Client: How can a binder grip a sheet where small nonpolar side chains lie among hydroxyls and charged glutamates? My target is a bacterial DUF503 domain-containing protein.

Target sequence: MVVGVVVWELHIPGCASLKDKRAVVKSLKDRLHARFNVSAAETAHQDLLQRAELSVAVVATDRRQAQSVLSSADGMVEGRARIIDSYTTFY

Starting minibinder: MSPEELEARRIIEEIAKKGGLNDGAKEFLVSVLMANWAALAPDPDAVQTIRDIAEMFRERARAIQ

This is the structural model for those sequences.
């Protein structure tokens, strides 16, 4: 069993309020949960308008499978936000 | 609330007593533990993985300033 974690630093353009940003983050989480068996949450920058830290975890049988899921999840974020930094680790 | 969720939250609160975890990180860890309850609950080494992830978030928080 391997746990893969990715921490994304996101730019979310065009938010006029924190309510707008939180709606985009919720939409991203909903999309992730609809397509993948992952856990996801905003883990920092909750008070910034056009920034979010979104963290995603997957439990898989091995590192290759965990990496595959996290790489596919990366594509789900594109188009709704811009990933400006990404940190991935495994346990 | 399910028994798994109650126990997951209790575990995360224990880990969080050391400090340095924001509410978002705590909710993230609860969700990880709940989603993988069958794999994690019977294995103390798997719960250590949750502690290691918590420490990663603590380290990130210190670096962000």
């Amino acid at each position: 069993m391997v746990v893969g974690v990715v921490v994304w630093e996101l730019h979310i353009p065009g938010c006029a309020s924190l309510k707008d940003k939180r709606a985009v983050v919720k939409s991203l989480k909903d999309r992730l949960h609809a397509r993948f068996n992952v856990s996801a949450a905003e883990t920092a920058h909750q008070d910034l308008l056009q920034r979010a830290e979104l963290s995603v975890a997957v439990v898989a049988t091995d590192r290759r499978q965990a990496q595959s899921v996290l790489s596919s999840a990366d594509g789900m974020v594109e188009g709704r936000a811009r990933i400006i930094d990404s940190y991935t680790t495994f346990y | 609330m399910s028994p798994e969720e109650l126990e997951a939250r209790r575990i995360i609160e224990e880990i969080a007593k050391k400090g340095g975890l924001n509410d978002g990180a705590k909710e993230f860890l609860v969700s990880v533990l709940m989603a993988n309850w069958a794999a994690l609950a019977p294995d103390p080494d798997a719960v250590q993985t949750i502690r290691d992830i918590a420490e990663m978030f603590r380290e990130r928080a210190r670096a962000i300033q």

Consultant: It has to cover nonpolar surface without stranding polar groups away from water. Every structure and binding effect discussed here is computed rather than measured.

Client: With M56I in the binder, is binding tightened or loosened?

Consultant: Seemingly neither, in the prediction. Met56, in helix 3, rests against target Val7 and Tyr87. Isoleucine keeps only Tyr87, while new contacts elsewhere may compensate. The start remains the running best.

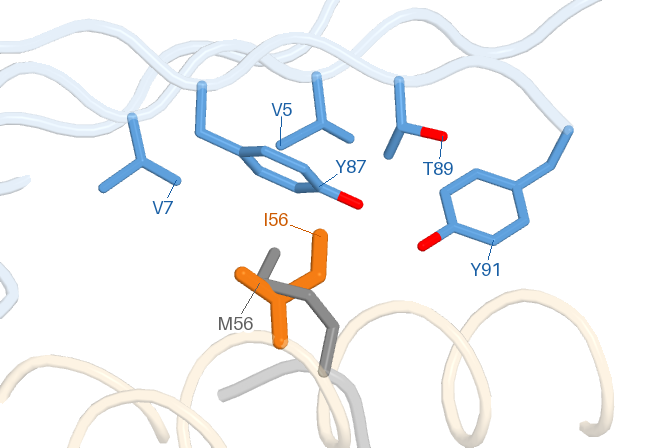
M56I near target Val7 and Tyr87, with the old side chain gray, the new one orange and target residues blue. Only one of the repeated predictions is pictured each time, with dashes for its possible hydrogen bonds; the text goes by what most predictions agree on, which may be fewer bonds.

Client: Is the A25N+I53F variant a stronger binder?

Consultant: No, it is predicted to be far weaker. In helix 2, Ala25 grazes target Thr43, whereas asparagine hydrogen-bonds to its backbone. In helix 3, Phe53 adds target Val3 to isoleucine's contacts with Val5 and Tyr91, but binder Phe57 loses target Val7. The ring may crowd the interface, though either replacement could be responsible.

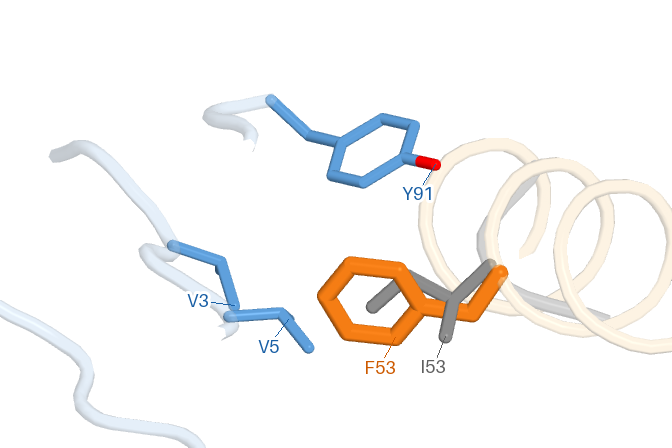
I53F beside target Val3, Val5 and Tyr91.

Client: Would you tag L40Q+I53W as better, worse or a tie?

Consultant: Far worse, as modelled. The binder's loop residue Leu40 originally meets target Met1, and Ile53 meets target Val5 and Tyr91. The variant cannot be placed reliably, so its contacts are unknown. Tryptophan's bulk is one possible cause.

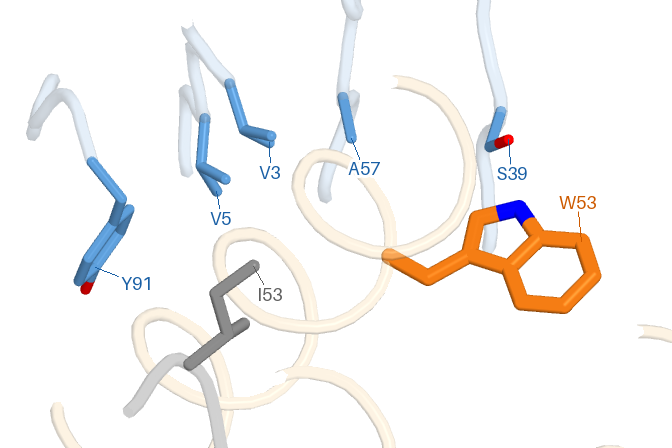
I53W laid onto the earlier design's pose, near target Val3, Val5 and Tyr91.

Client: Should I64R be considered a downgrade from the running best?

Consultant: No, a predicted upgrade. Ile64, near the end of helix 3, has no lasting partner. Arginine forms a salt bridge with target Glu53, which binder Arg60 also engages. A second positive charge probably suits this acidic patch. I64R is carried forward.

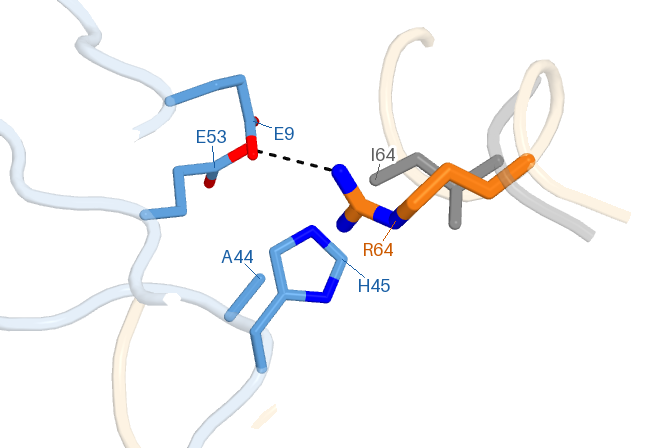
I64R near target Glu9, His45 and Glu53.

Client: Would V32E count as affinity-maturing?

Consultant: No, it sharply erodes computed affinity. Val32, in helix 2, brushes target Ser39 and Ala57. Glutamate lies against target Ser39 and Ala40, with a backbone hydrogen bond to Ser39, but binder Ser31 loses its own, and binder Phe28 loses target Val5. Burying a carboxylate probably costs more than the new contacts repay.

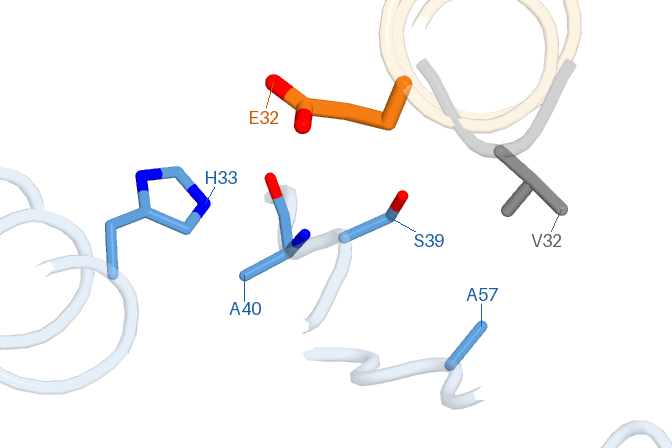
V32E beside target Ser39, Ala40 and Ala57.

Client: Does F28H tighten or loosen binding?

Consultant: It loosens it, by the look of the model. Phe28, in helix 2, covers target Val5, Ala40, Ala41, Thr43 and Ser55 through Ala57. Histidine keeps much of this, trading Val5 and Ala57 for Ser39. Its polar ring may be less suited to being shielded from water.

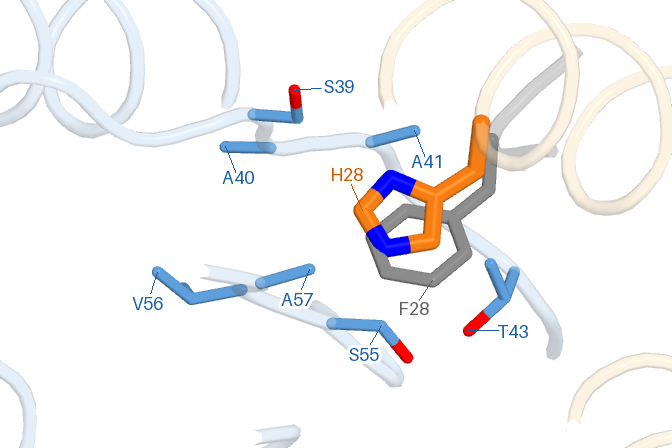
F28H over target Ala40, Ala41 and Ser55.

Client: Does F28W+R60A make a stronger binder?

Consultant: No, a much weaker one is expected, with no dependable bound arrangement. Tryptophan may overfill Phe28's place on the sheet, while alanine in helix 3 cannot reproduce Arg60's salt bridges to target Glu9 and Glu53. The two effects cannot be separated.

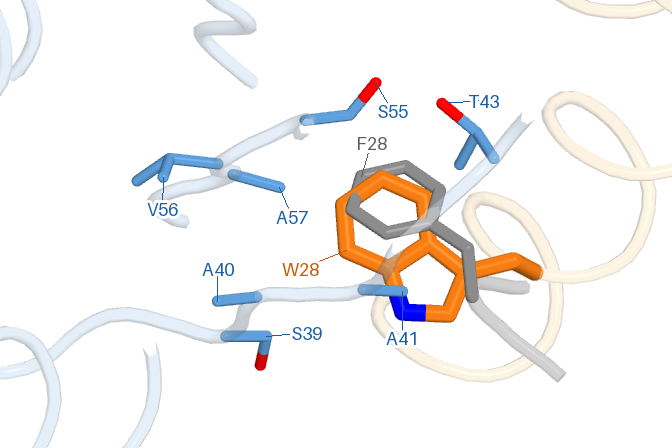
F28W with target Ala40, Ala41 and Ser55.

Client: Better, worse or tie for V32T?

Consultant: A predicted tie. Threonine settles against target Ala57, which valine only skims, while binder Phe57 loses target Val7. A neutral, valine-sized side chain seems to be tolerated where glutamate is not. The running best still carries only I64R.

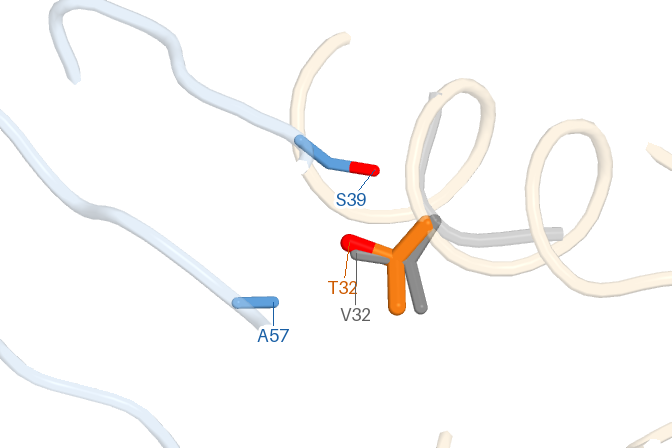
V32T beside target Ser39 and Ala57.

Client: Is L6R+F28L a downgrade from the running best?

Consultant: No, it is modelled as an upgrade, and both replacements are kept. Position 6, in helix 1, has no stable target contact either way. Leu28 covers less than phenylalanine, meeting target Ser39, Ala40, Ala41 and Ser55, while binder Ser31 and the Val32 backbone gain hydrogen bonds to target Ser39. A smaller nonpolar side chain may let helix 2 seat better, though Arg6 could contribute.

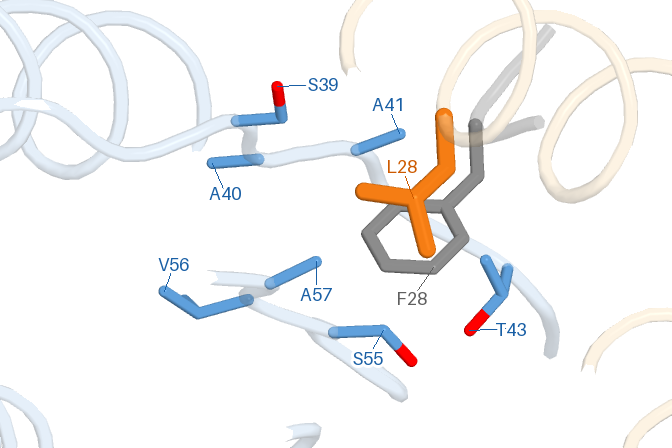
F28L over target Ser39, Ala40, Ala41 and Ser55.

Client: Would N36M+L40G mature affinity?

Consultant: Yes, predicted affinity rises, and both join the running best. In helix 2, Asn36 meets target Val59, whereas methionine meets Val3. In the loop, Leu40's faint contact with target Val59 gives way to glycine's with Met1, and binder Ala41 now rests on that methionine. Nonpolar contact and loop flexibility may together outweigh the losses: binder Val32's hydrogen bond, and the contacts of binder Ile53 and Phe57 with target Val5 and Val7, respectively.

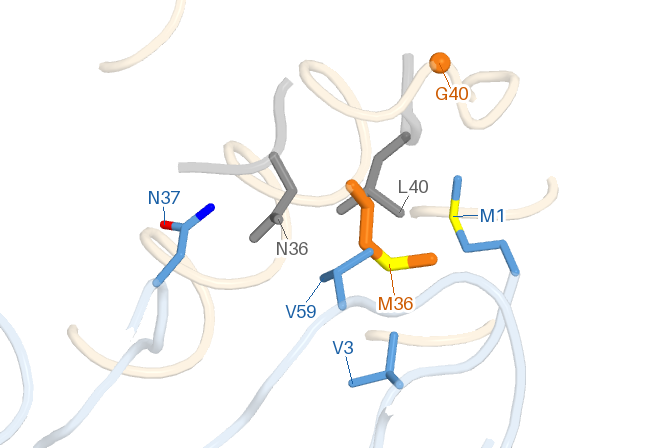
N36M+L40G near target Met1, Val3 and Val59.

Client: With R60S+R64L, is binding tightened or loosened?

Consultant: Loosened, according to the prediction. Arg60 pairs with target Glu9 and Glu53 and leans on Val7, while binder Arg64 also pairs with Glu53. Serine scarcely reaches Glu53, and leucine lies against target His45. Losing the salt bridges is the likely cost.

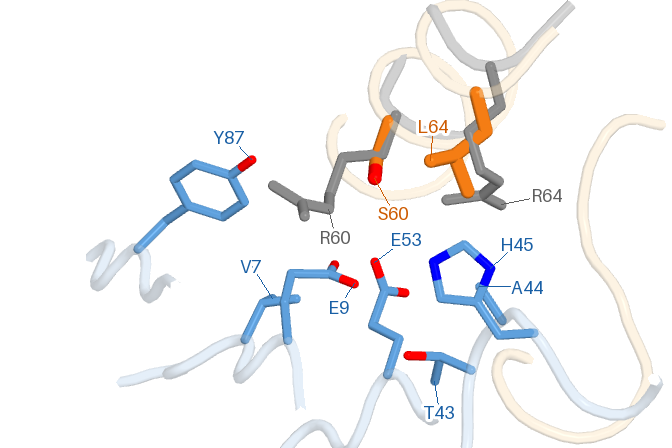
R60S+R64L near target Glu9, His45 and Glu53.

Client: Is N22F+G24L a stronger binder?

Consultant: No, it is computed to be weaker. The binder's loop residue Asn22 hydrogen-bonds to the backbone of target Thr43, which phenylalanine merely brushes. In helix 2, Leu24 firms up glycine's glancing contacts with target Glu42 and Gln46, but binder Leu28 loses target Ser55. The missing bond, the added bulk or both may be responsible.

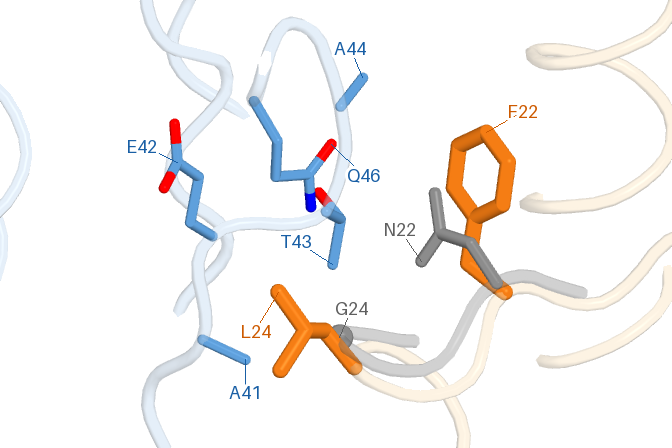
N22F+G24L beside target Glu42, Thr43 and Gln46.

Client: How would you tag I53L: better, worse or tie?

Consultant: A tie in the model. Leucine keeps isoleucine's contact with target Tyr91 and regains Val5, without evident benefit. Ile53 stays.

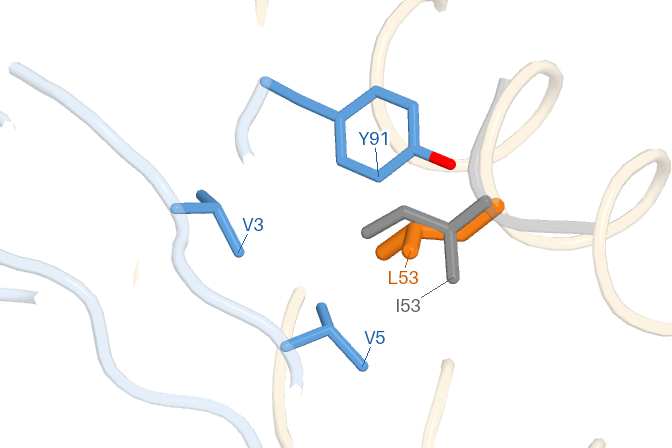
I53L beside target Val3, Val5 and Tyr91.

Client: Should I regard P44E+I53M as a downgrade?

Consultant: No, the prediction is essentially a lateral move, and neither is kept. Position 44, in helix 3, has no consistent target partner before or after. Met53, like leucine, adds target Val5 to Tyr91, suggesting that several aliphatic shapes fit.

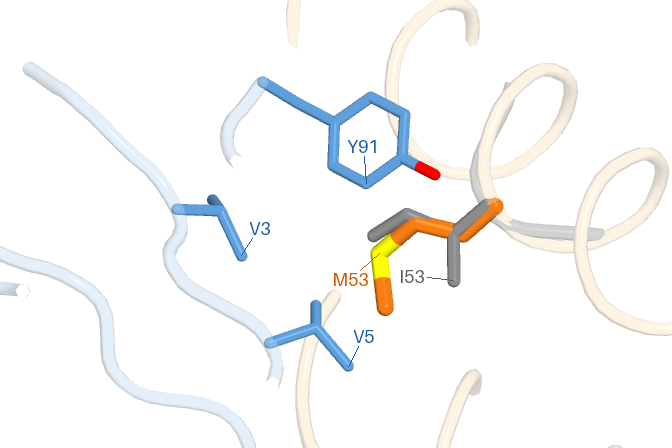
I53M beside target Val3, Val5 and Tyr91.

Client: Is M36L an affinity-maturing replacement?

Consultant: No, expected affinity stays flat, so Met36 remains. Leucine retains target Val3 and adds Val59. Elsewhere, binder Val32 gains target Val3 and binder Thr49 loses target Tyr91. Either nonpolar side chain appears to suit these valines.

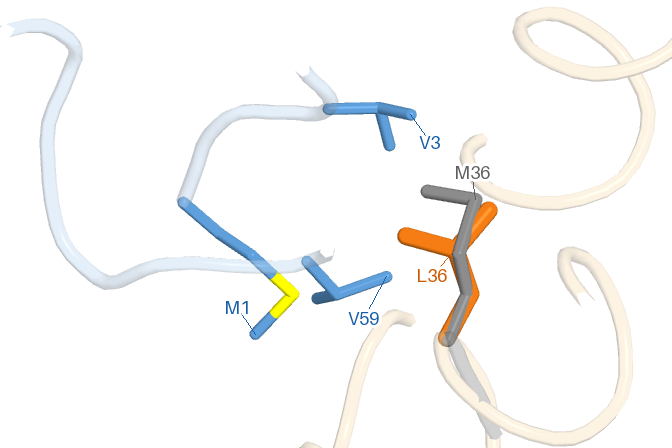
M36L near target Met1, Val3 and Val59.

Client: Does A41W tighten or loosen binding?

Consultant: Seemingly neither, as computed. In the binder's loop, alanine meets only target Met1, while tryptophan also spreads over Val2, Val3 and Val59. Binder Thr49 loses target Val3, but the contacts do not clearly explain why the broader coverage brings no gain. Ala41 stays.

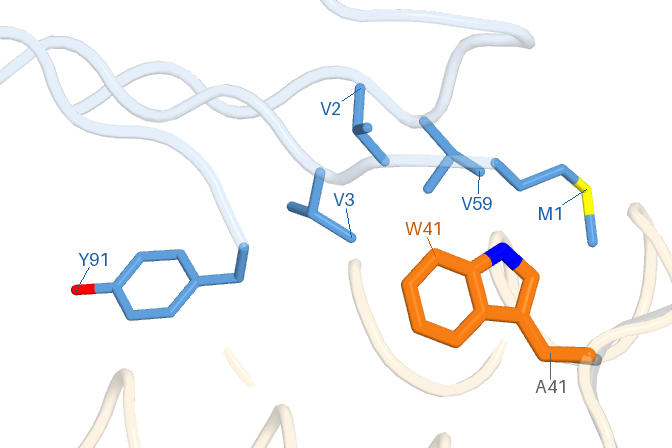
A41W against target Met1, Val2, Val3 and Val59.

Client: Which design is best overall?

Consultant: The one carrying L6R+F28L+N36M+L40G+I64R. It is predicted to bind far better than the start, with a confidently modelled interface.

Its sequence: MSPEEREARRIIEEIAKKGGLNDGAKELLVSVLMAMWAAGAPDPDAVQTIRDIAEMFRERARARQ

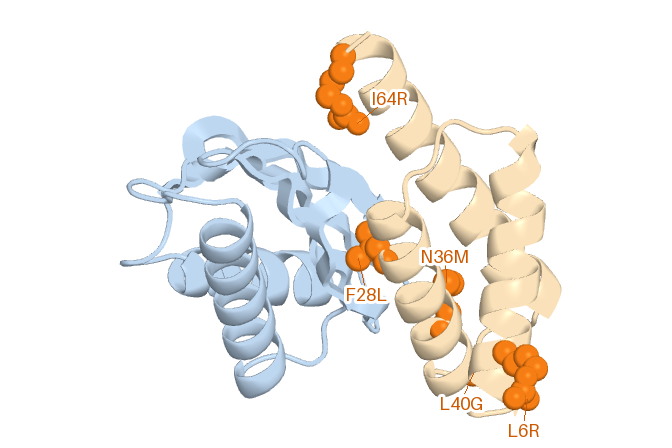
The final complex, with the target pale blue, the binder pale orange and side chains that differ from the start as orange spheres.

Client: So what does this target want from a binder?

Consultant: The predictions favor moderately sized nonpolar side chains across the sheet: binder Leu28 over target Ala40 and Ala41, methionine or leucine at 36 against target Val3, and isoleucine, leucine or methionine at 53 against target Tyr91. Methionine or isoleucine at 56 covers target Tyr87, and small loop residues suffice beside target Met1.

Around these, they favor matched polar groups: binder Arg60 and Arg64 at the acidic patch of target Glu9 and Glu53, binder Asn22 at the backbone of target Thr43, and binder Ser31 at target Ser39.

They disfavor glutamate at binder position 32, histidine at 28, and removing the arginine pair. Aromatics at 53, tryptophan at 28 and bulk at 22 and 24 also look risky, although each appears only alongside another replacement. Extra contact alone is no assurance of tighter predicted binding.